# Side-chain preferences in a nanobody against dihydrofolate reductase

The target is dihydrofolate reductase from Mycoplasmatota, the enzyme that reduces dihydrofolate to tetrahydrofolate. The site spans two helical segments, nearby strands and loops, and both ends of the target chain. All structures and effects on binding described here are inferred by computation, and none has been observed experimentally.

Target sequence: MINLIWAWDINRLIGSNQDLPWYYPEDLKYFKAVTLNKTVLMGRKTLDSILKRNKKPLPSRKNVVLSHQENVHDDVETIHDLKKYLLTHPNEDIFVIGGKSIFEQSIQYADKLYITEILKSYQGDIYLNDIDLSAFTLVSKTCQDDLCFCIYERKTTR

Starting nanobody: QVKLEESGGGLVQAGGSLRLSCAASERIDNPKLAAWFRQAPGAEREFVAVIHWIGGITYYADSVKGRFTISRDNAKVTVYLQMNNLKREDTAVYFCAVRAAVRIGGTLTMKLYWGQGTQVTVSS

Here is the predicted structure of the unmutated complex.
Amino acid sequence: MINLIWAWDINRLIGSNQDLPWYYPEDLKYFKAVTLNKTVLMGRKTLDSILKRNKKPLPSRKNVVLSHQENVHDDVETIHDLKKYLLTHPNEDIFVIGGKSIFEQSIQYADKLYITEILKSYQGDIYLNDIDLSAFTLVSKTCQDDLCFCIYERKTTR
Amino acid sequence: QVKLEESGGGLVQAGGSLRLSCAASERIDNPKLAAWFRQAPGAEREFVAVIHWIGGITYYADSVKGRFTISRDNAKVTVYLQMNNLKREDTAVYFCAVRAAVRIGGTLTMKLYWGQGTQVTVSS
């Protein structure tokens, strides 16, 4: 299963260069629950942000980073070809966790989208303005306080 | 129960061509990926080619790139491998695989179907 997971505000903001402009513990718990014991695939900037906050990769998950450099981190698998990884690991549950460029490159392969909608406006500089959801159907939406947890499935082409 | 069956294997001279076909015994409703793998005697099964079903995007092992072409027929759920400029090192049993989404109790689940294999032998 190829999945993308992100949170965005009402303006499609997903973050800043170094950090998230918000703090929602329930979204962090949801992210952990959905991705636990799975593969998480990310760009180098996203990995650097995780290492800055946590001092280590995401625990209890297979961490994979797309980079042109070799051996970016001892506990993270470095890959150089996103398409190759996504198409040649059919037995893995893969969660693409960011950033913007990796989401834009991978959405064409995605089976499911996990999108947390944050019902407020924040300031930042990284937006997913060009993401097109028309190929997907909303199959679950659960709202609590400022958050709506949405799950989309790719439309069947029967 | 869905079964995949490969055909089109056989003996061919080096530099020759073969076209493999892989057909499902029943319609697969939601195919996501189709692939070919091969296994030479005494070796582990290795990746050859894959096609993303909906988008038609392909990826090839370096050893076959430019010589082999994977394709599919949406209507029949049939997978093909055109093999050109065959070399002795292409000798193997070739297996097709199809990964499909199925819904079990409202949950979207992936199933992987395998064929039984077809022998390809490239003579000098």
């Amino acid at each position: 299963m190829i999945n993308l997971i992100w949170a965005w505000d009402i303006n499609r903001l997903i973050g800043s260069n170094q950090d998230l402009p918000w703090y929602y513990p329930e979204d962090l718990k949801y992210f952990k629950a959905v991705t636990l014991n799975k593969t998480v695939l990310m760009g180098r900037k996203t990995l650097d942000s995780i290492l800055k906050r946590n001092k280590k990769p995401l625990p209890s998950r297979k961490n994979v980073v797309l980079s042109h450099q070799e051996n970016v981190h001892d506990d993270v698998e470095t890959i150089h070809d996103l398409k190759k990884y996504l198409l040649t690991h059919p037995n893995e549950d893969i969660f693409v966790i960011g950033g913007k460029s990796i989401f834009e490159q991978s959405i064409q392969y995605a089976d499911k989208l996990y999108i947390t909608e944050i019902l407020k406006s924040y300031q930042g500089d990284i937006y997913l303005n060009d993401i097109d959801l028309s190929a997907f159907t909303l199959v679950s939406k659960t709202c609590q306080d400022d958050l709506c947890f949405c799950i989309y499935e790719r439309k069947t082409t029967r | 129960q869905v079964k995949l069956e490969e055909s089109g294997g056989g003996l061919v001279q080096a530099g020759g061509s073969l076209r493999l076909s892989c057909a499902a015994s029943e319609r697969i409703d939601n195919p996501k990926l189709a692939a070919w793998f091969r296994q030479a005697p005494g070796a582990e099964r290795e990746f050859v080619a894959v096609i993303h079903w909906i988008g038609g995007i392909t990826y090839y092992a370096d050893s076959v790139k430019g010589r082999f072409t994977i394709s599919r027929d949406n209507a029949k759920v049939t997978v093909y491998l055109q093999m050109n400029n065959l070399k002795r090192e292409d000798t193997a049993v070739y297996f097709c695989a199809v990964r499909a989404a199925v819904r079990i109790g409202g949950t979207l689940t992936m199933k992987l179907y395998w064929g039984q294999g077809t022998q390809v032998t490239v003579s000098s």

Residues are numbered sequentially along each chain, not by an antibody scheme. Each trial makes a mutation in the working design, meaning the best design so far, and is judged against it.

## The helical face and the strand surface

Trial 1 makes Tyr59→Asn in the binder's CDR2, and the variant ranks lower. The tyrosine lies against Lys83, Lys84 and Thr88 on a target helix, whereas the asparagine variant cannot be placed reliably. A short amide probably covers too little of this surface.

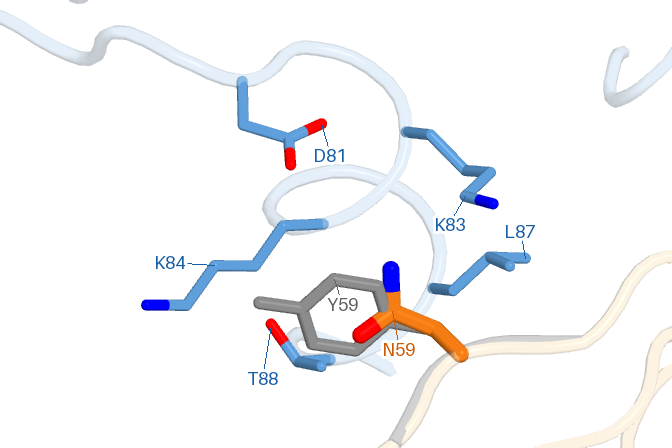
Tyr59→Asn laid onto the earlier pose, with the old side chain gray, the new one orange and target residues, including Lys83, Lys84 and Thr88, blue. In every panel, a dashed line is a polar contact in that particular model; the description keeps to bonds found in a majority of the models.

In trial 2, Leu108→Trp in CDR3 makes predicted affinity fall sharply. Leucine rests on the target's strand residues Met1 and Glu153, and with tryptophan no dependable complex emerges. The indole may be too bulky for the space.

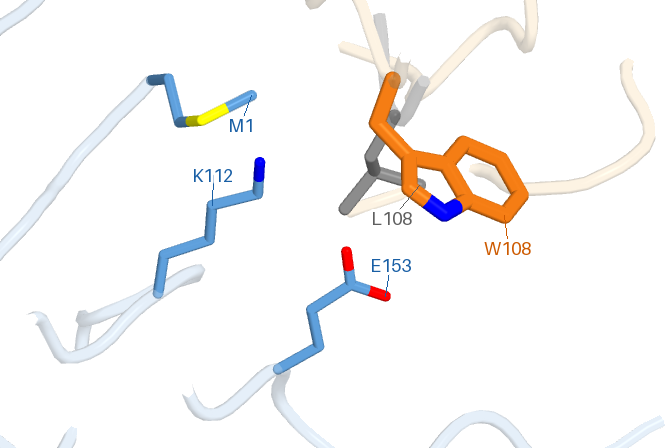
Leu108→Trp beside target Met1, Lys112 and Glu153.

Trial 3, Leu108→Lys, ranks far lower. Although lysine could in principle pair with target Glu153, the binding pose becomes uncertain. Together with the tryptophan result, this suggests that the surface by target Met1 suits a nonpolar side chain of moderate size.

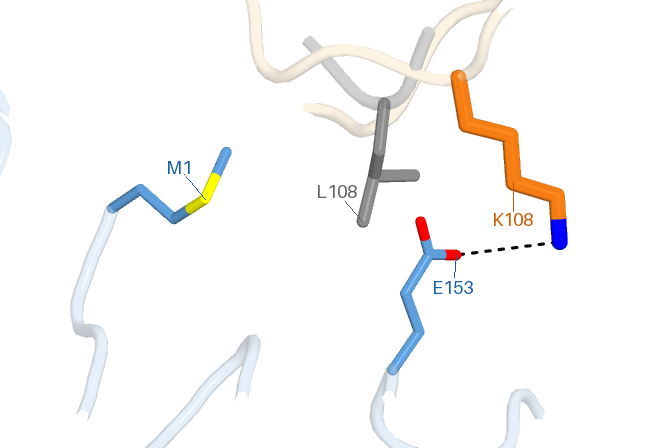
Leu108→Lys beside target Met1 and Glu153.

## Charged residues around the site

Trial 4 introduces Arg27→Ser in CDR1, and predicted affinity is essentially unchanged. Arginine sits near the like charge of target Arg158, while serine makes no lasting contact; binder Tyr59 also loses touch with target Lys83. The apparent repulsion seems to cost little, and the mutation is not kept.

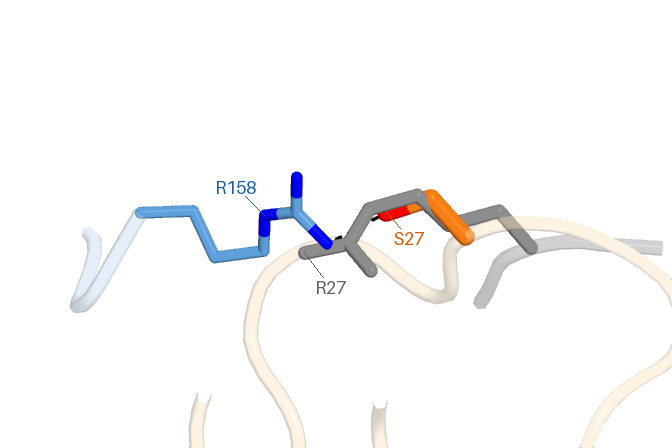
Arg27→Ser near target Arg158.

With Tyr59→Arg in trial 5, the nanobody is much less likely to bind, by the model. The ring's packing on the helix gives way to an unresolved pose. Arginine would bring positive charge toward target Lys83 and Lys84, and, like asparagine, it lacks an aromatic ring to lay along their aliphatic stems.

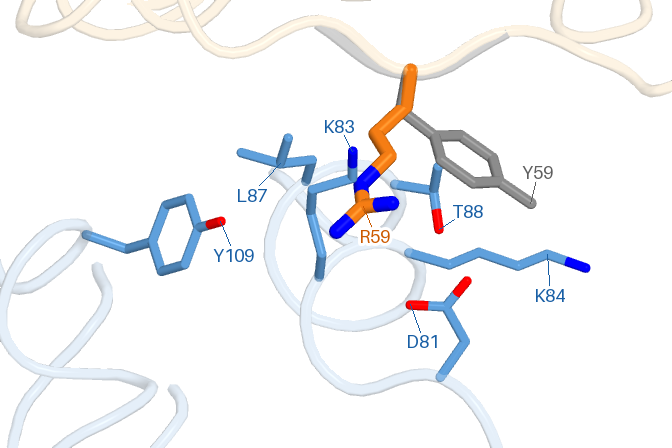
Tyr59→Arg laid onto the earlier pose, with target residues including Lys83, Lys84 and Thr88.

Trial 6, Lys32→His in CDR1, is far inferior by the score. The lysine only grazes target Asp111, yet the histidine variant has no reliable placement. So slight a contact does not explain the size of the loss, though a shorter, mostly neutral side chain may forfeit electrostatic attraction.

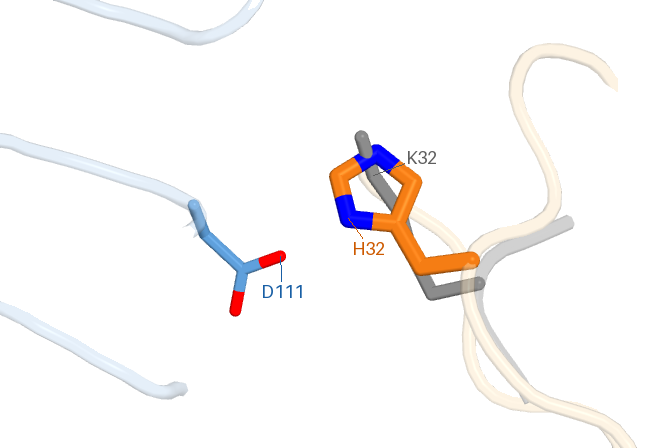
Lys32→His near target Asp111.

Arg103→Asn in CDR3, trial 7, is expected to hurt greatly. Arginine forms a salt bridge with target Glu153, and with asparagine the model settles on no convincing complex. Both charge and reach probably matter here. The starting sequence remains the working design.

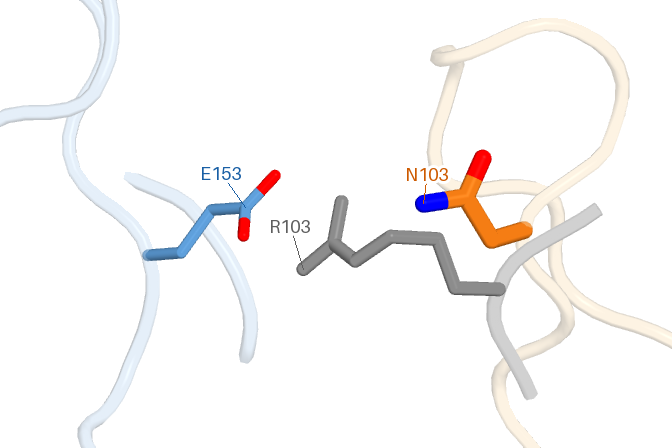
Arg103→Asn near target Glu153.

## CDR2 against the target helices

Trial 8 makes Ile57→Asp in CDR2, and predicted affinity rises sharply. Isoleucine leans on target Gln108 and Tyr109; aspartate stays against Tyr109 and adds a hydrogen bond to it. That polar interaction plausibly outweighs the lost packing, which includes the contact of binder Tyr59 with target Lys83. Asp57 enters the working design.

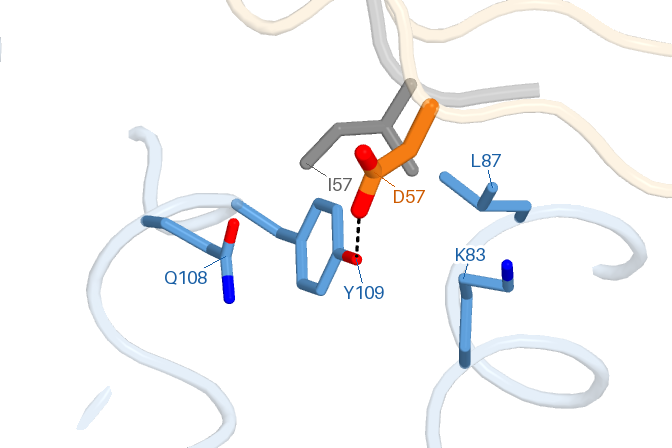
Ile57→Asp among target Lys83, Leu87, Gln108 and Tyr109.

In trial 9, Val50→Pro in CDR2 ranks about level and is not adopted. Both compact side chains touch target Leu87. The binder's framework Phe47 gains contact with target Pro90, but binder Lys32 loses the salt bridge it now makes to Asp111, and binder His52 and Ile54 leave target Leu87 and Thr157, respectively. The contacts do not make clear why these losses cost so little.

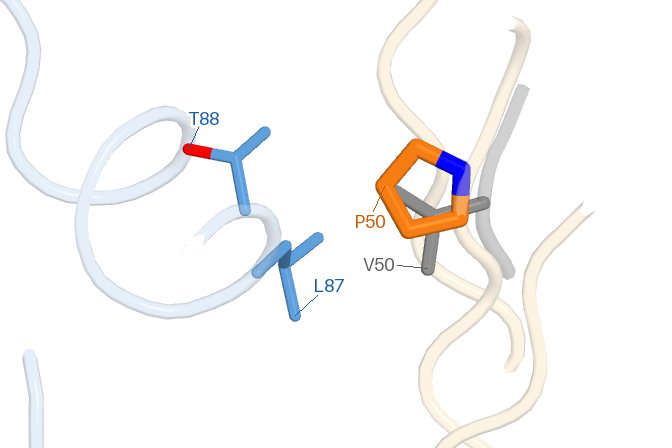
Val50→Pro beside target Leu87 and Thr88.

Trial 10, Thr58→Gln in CDR2, is inferior by the score. Either residue hydrogen-bonds through its backbone to target Lys83, and binder Tyr59 even gains a hydrogen bond to target Lys84. The interface leaves this result unexplained; β-branched threonine may better support the local backbone.

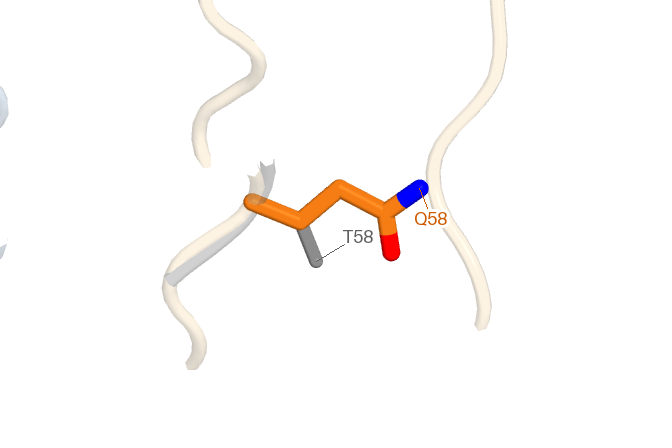
Thr58→Gln, with no target residue close enough to draw.

## CDR1 by the target's tail and CDR2 on the helix

With Lys32→Arg in trial 11, the design is more likely to bind, by the model. Arginine preserves the salt bridge to target Asp111 and also lies against target Arg154, despite their like charges. Flat guanidinium groups can stack, especially near a compensating carboxylate, which may account for the gain. Binder Asn30 also picks up contact with target Thr156. Arg32 is carried forward.

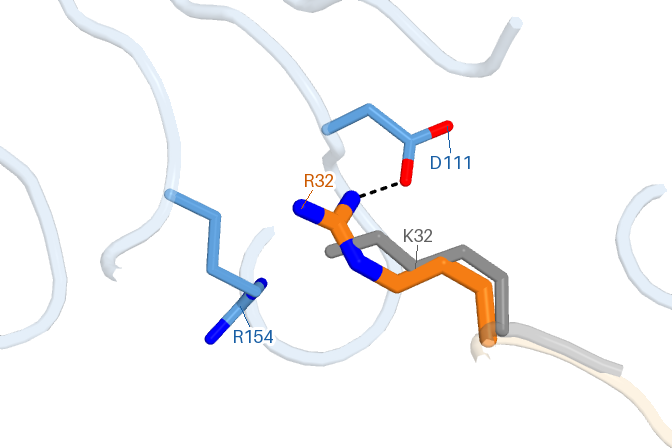
Lys32→Arg with target Asp111 and Arg154.

Trial 12 applies Tyr59→Asn to this new working design, and predicted affinity falls. Tyrosine spans target Lys84 and Thr88, but asparagine reaches only Lys84, and binder Leu108 parts from target Met1. This supports the inference that the helix favors a broad ring.

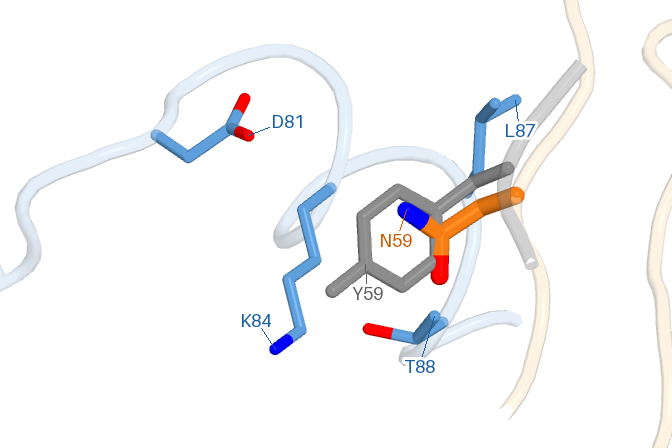
Tyr59→Asn with target Asp81, Lys84, Leu87 and Thr88.

Val50→Leu, trial 13, ranks lower. Leucine still meets target Leu87, but binder Phe47 and Leu108 lose their respective contacts with target Thr88 and Met1. Since valine and proline are both accommodated, the longer side chain may wedge the surfaces apart.

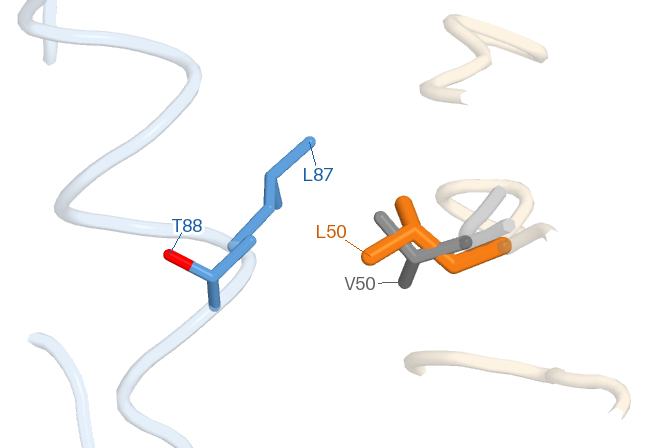
Val50→Leu beside target Leu87 and Thr88.

Trial 14 places Asn30→Tyr in CDR1, a mutation expected to hurt. Asparagine touches target Thr156 and shares a main-chain hydrogen bond with target Thr157. Tyrosine keeps only the Thr156 contact, and binder Ile54 also separates from Thr157. The large ring probably disturbs the close approach of the target's tail.

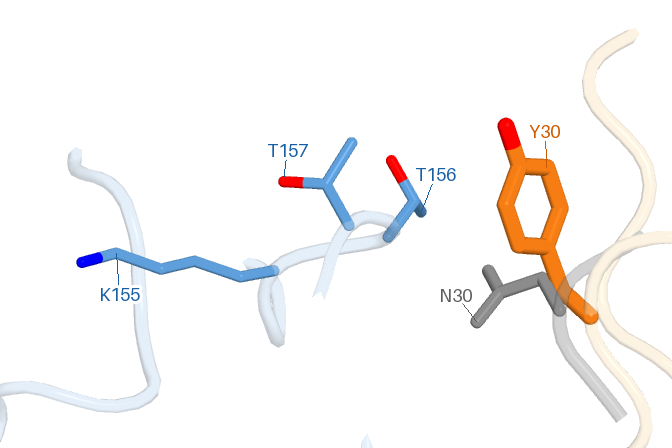
Asn30→Tyr alongside target Lys155, Thr156 and Thr157.

In trial 15, Arg32→Glu ranks far lower. Where arginine engages target Asp111 and Arg154, glutamate yields no trustworthy pose. Repulsion from Asp111 likely outweighs any attraction to Arg154, consistent with lysine and arginine both suiting a position where histidine fares poorly.

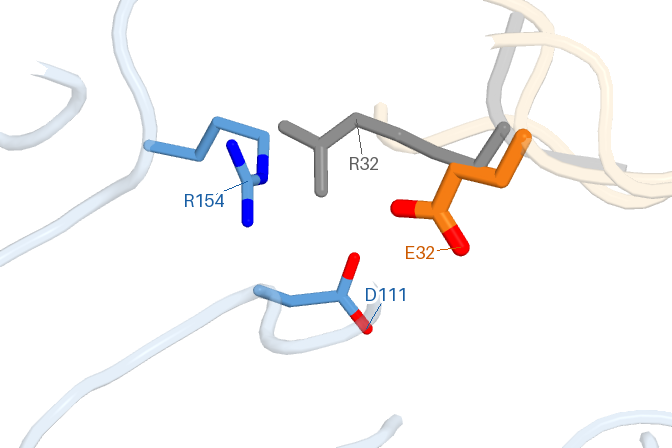
Arg32→Glu with target Asp111 and Arg154.

## The patch around target Gln108 and Tyr109

Trial 16, Gly55→Thr in CDR2, is superior by the score. Glycine has no persistent partner, whereas threonine settles against target Gln108 and Tyr109, plausibly filling unused space. Elsewhere, binder Arg99 moves its hydrogen bond from the target's Pro90 backbone to Asn91, while binder Ile54 and Leu108 release target Thr157 and Met1. Thr55 joins the working design.

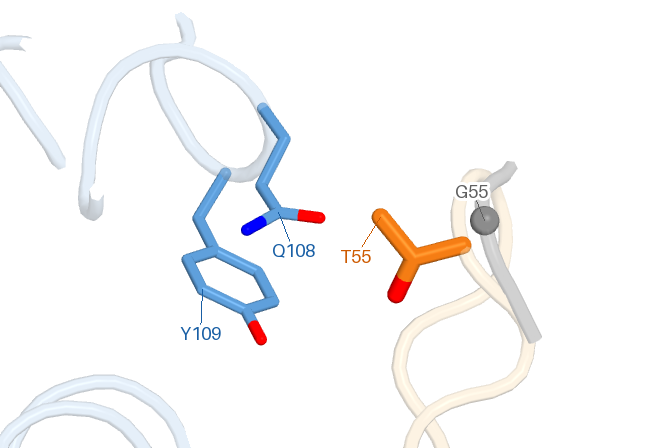
Gly55→Thr beside target Gln108 and Tyr109.

After Asp57→Phe in trial 17, the nanobody is less likely to bind, by the model. Both residues contact target Lys83 and Tyr109, but phenylalanine gives up the hydrogen bond to Tyr109, and binder Thr55 loses its contact with that ring. With isoleucine also ranking below aspartate, polar pairing seems to matter more here than hydrophobic bulk. Asp57 stays.

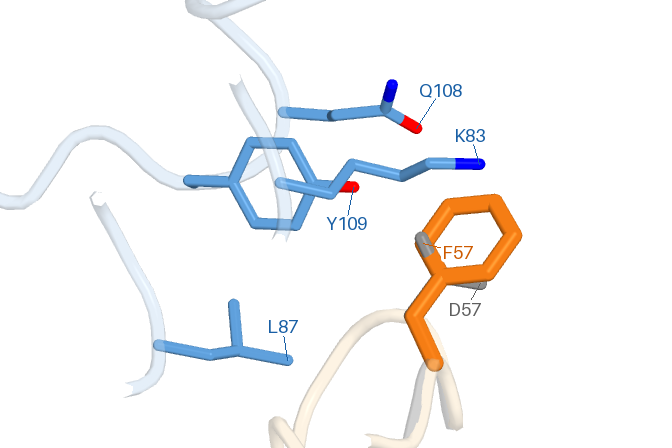
Asp57→Phe among target Lys83, Leu87, Gln108 and Tyr109.

## The interface as a whole

The best design overall carries Lys32→Arg/Gly55→Thr/Ile57→Asp. It ranks far higher than the start, and its interface is predicted with confidence.

Final nanobody: QVKLEESGGGLVQAGGSLRLSCAASERIDNPRLAAWFRQAPGAEREFVAVIHWITGDTYYADSVKGRFTISRDNAKVTVYLQMNNLKREDTAVYFCAVRAAVRIGGTLTMKLYWGQGTQVTVSS

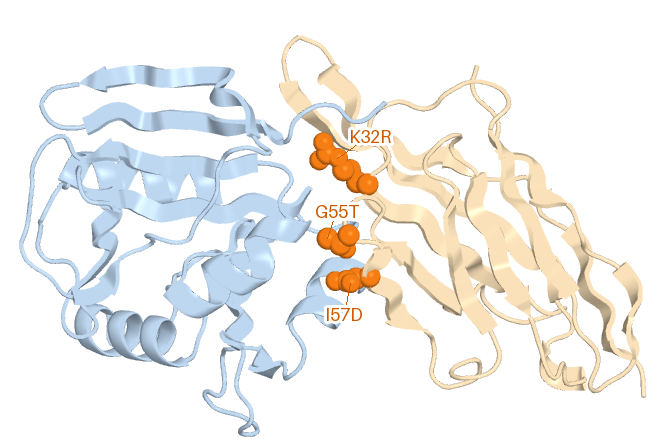
The final complex, with the target pale blue, the binder pale orange and the side chains that differ from the start as orange spheres.

The predictions favor a binder that covers the target helices with CDR2 and pairs with the site's acidic residues through CDR1 and CDR3. In CDR2, they favor aspartate at 57 to hydrogen-bond with target Tyr109, threonine at 55 against target Gln108 and Tyr109, and tyrosine at 59 across target Lys84 and Thr88. Binder position 50 is best kept compact against target Leu87, and threonine is preferred to glutamine at 58.

In the other loops, they favor long, positive side chains: arginine at 32 for target Asp111 and at 103 for target Glu153. Asparagine at binder position 30 suits the target's tail, and leucine at 108 suits the strand surface, while the charge at 27 appears dispensable.

On the binder, the predictions argue against extra bulk at 30, 50 and 108, against positive charge at 59 or 108, and against shrinking 59. They also disfavor hydrophobic residues at 57 and any loss of positive charge at 32 or 103.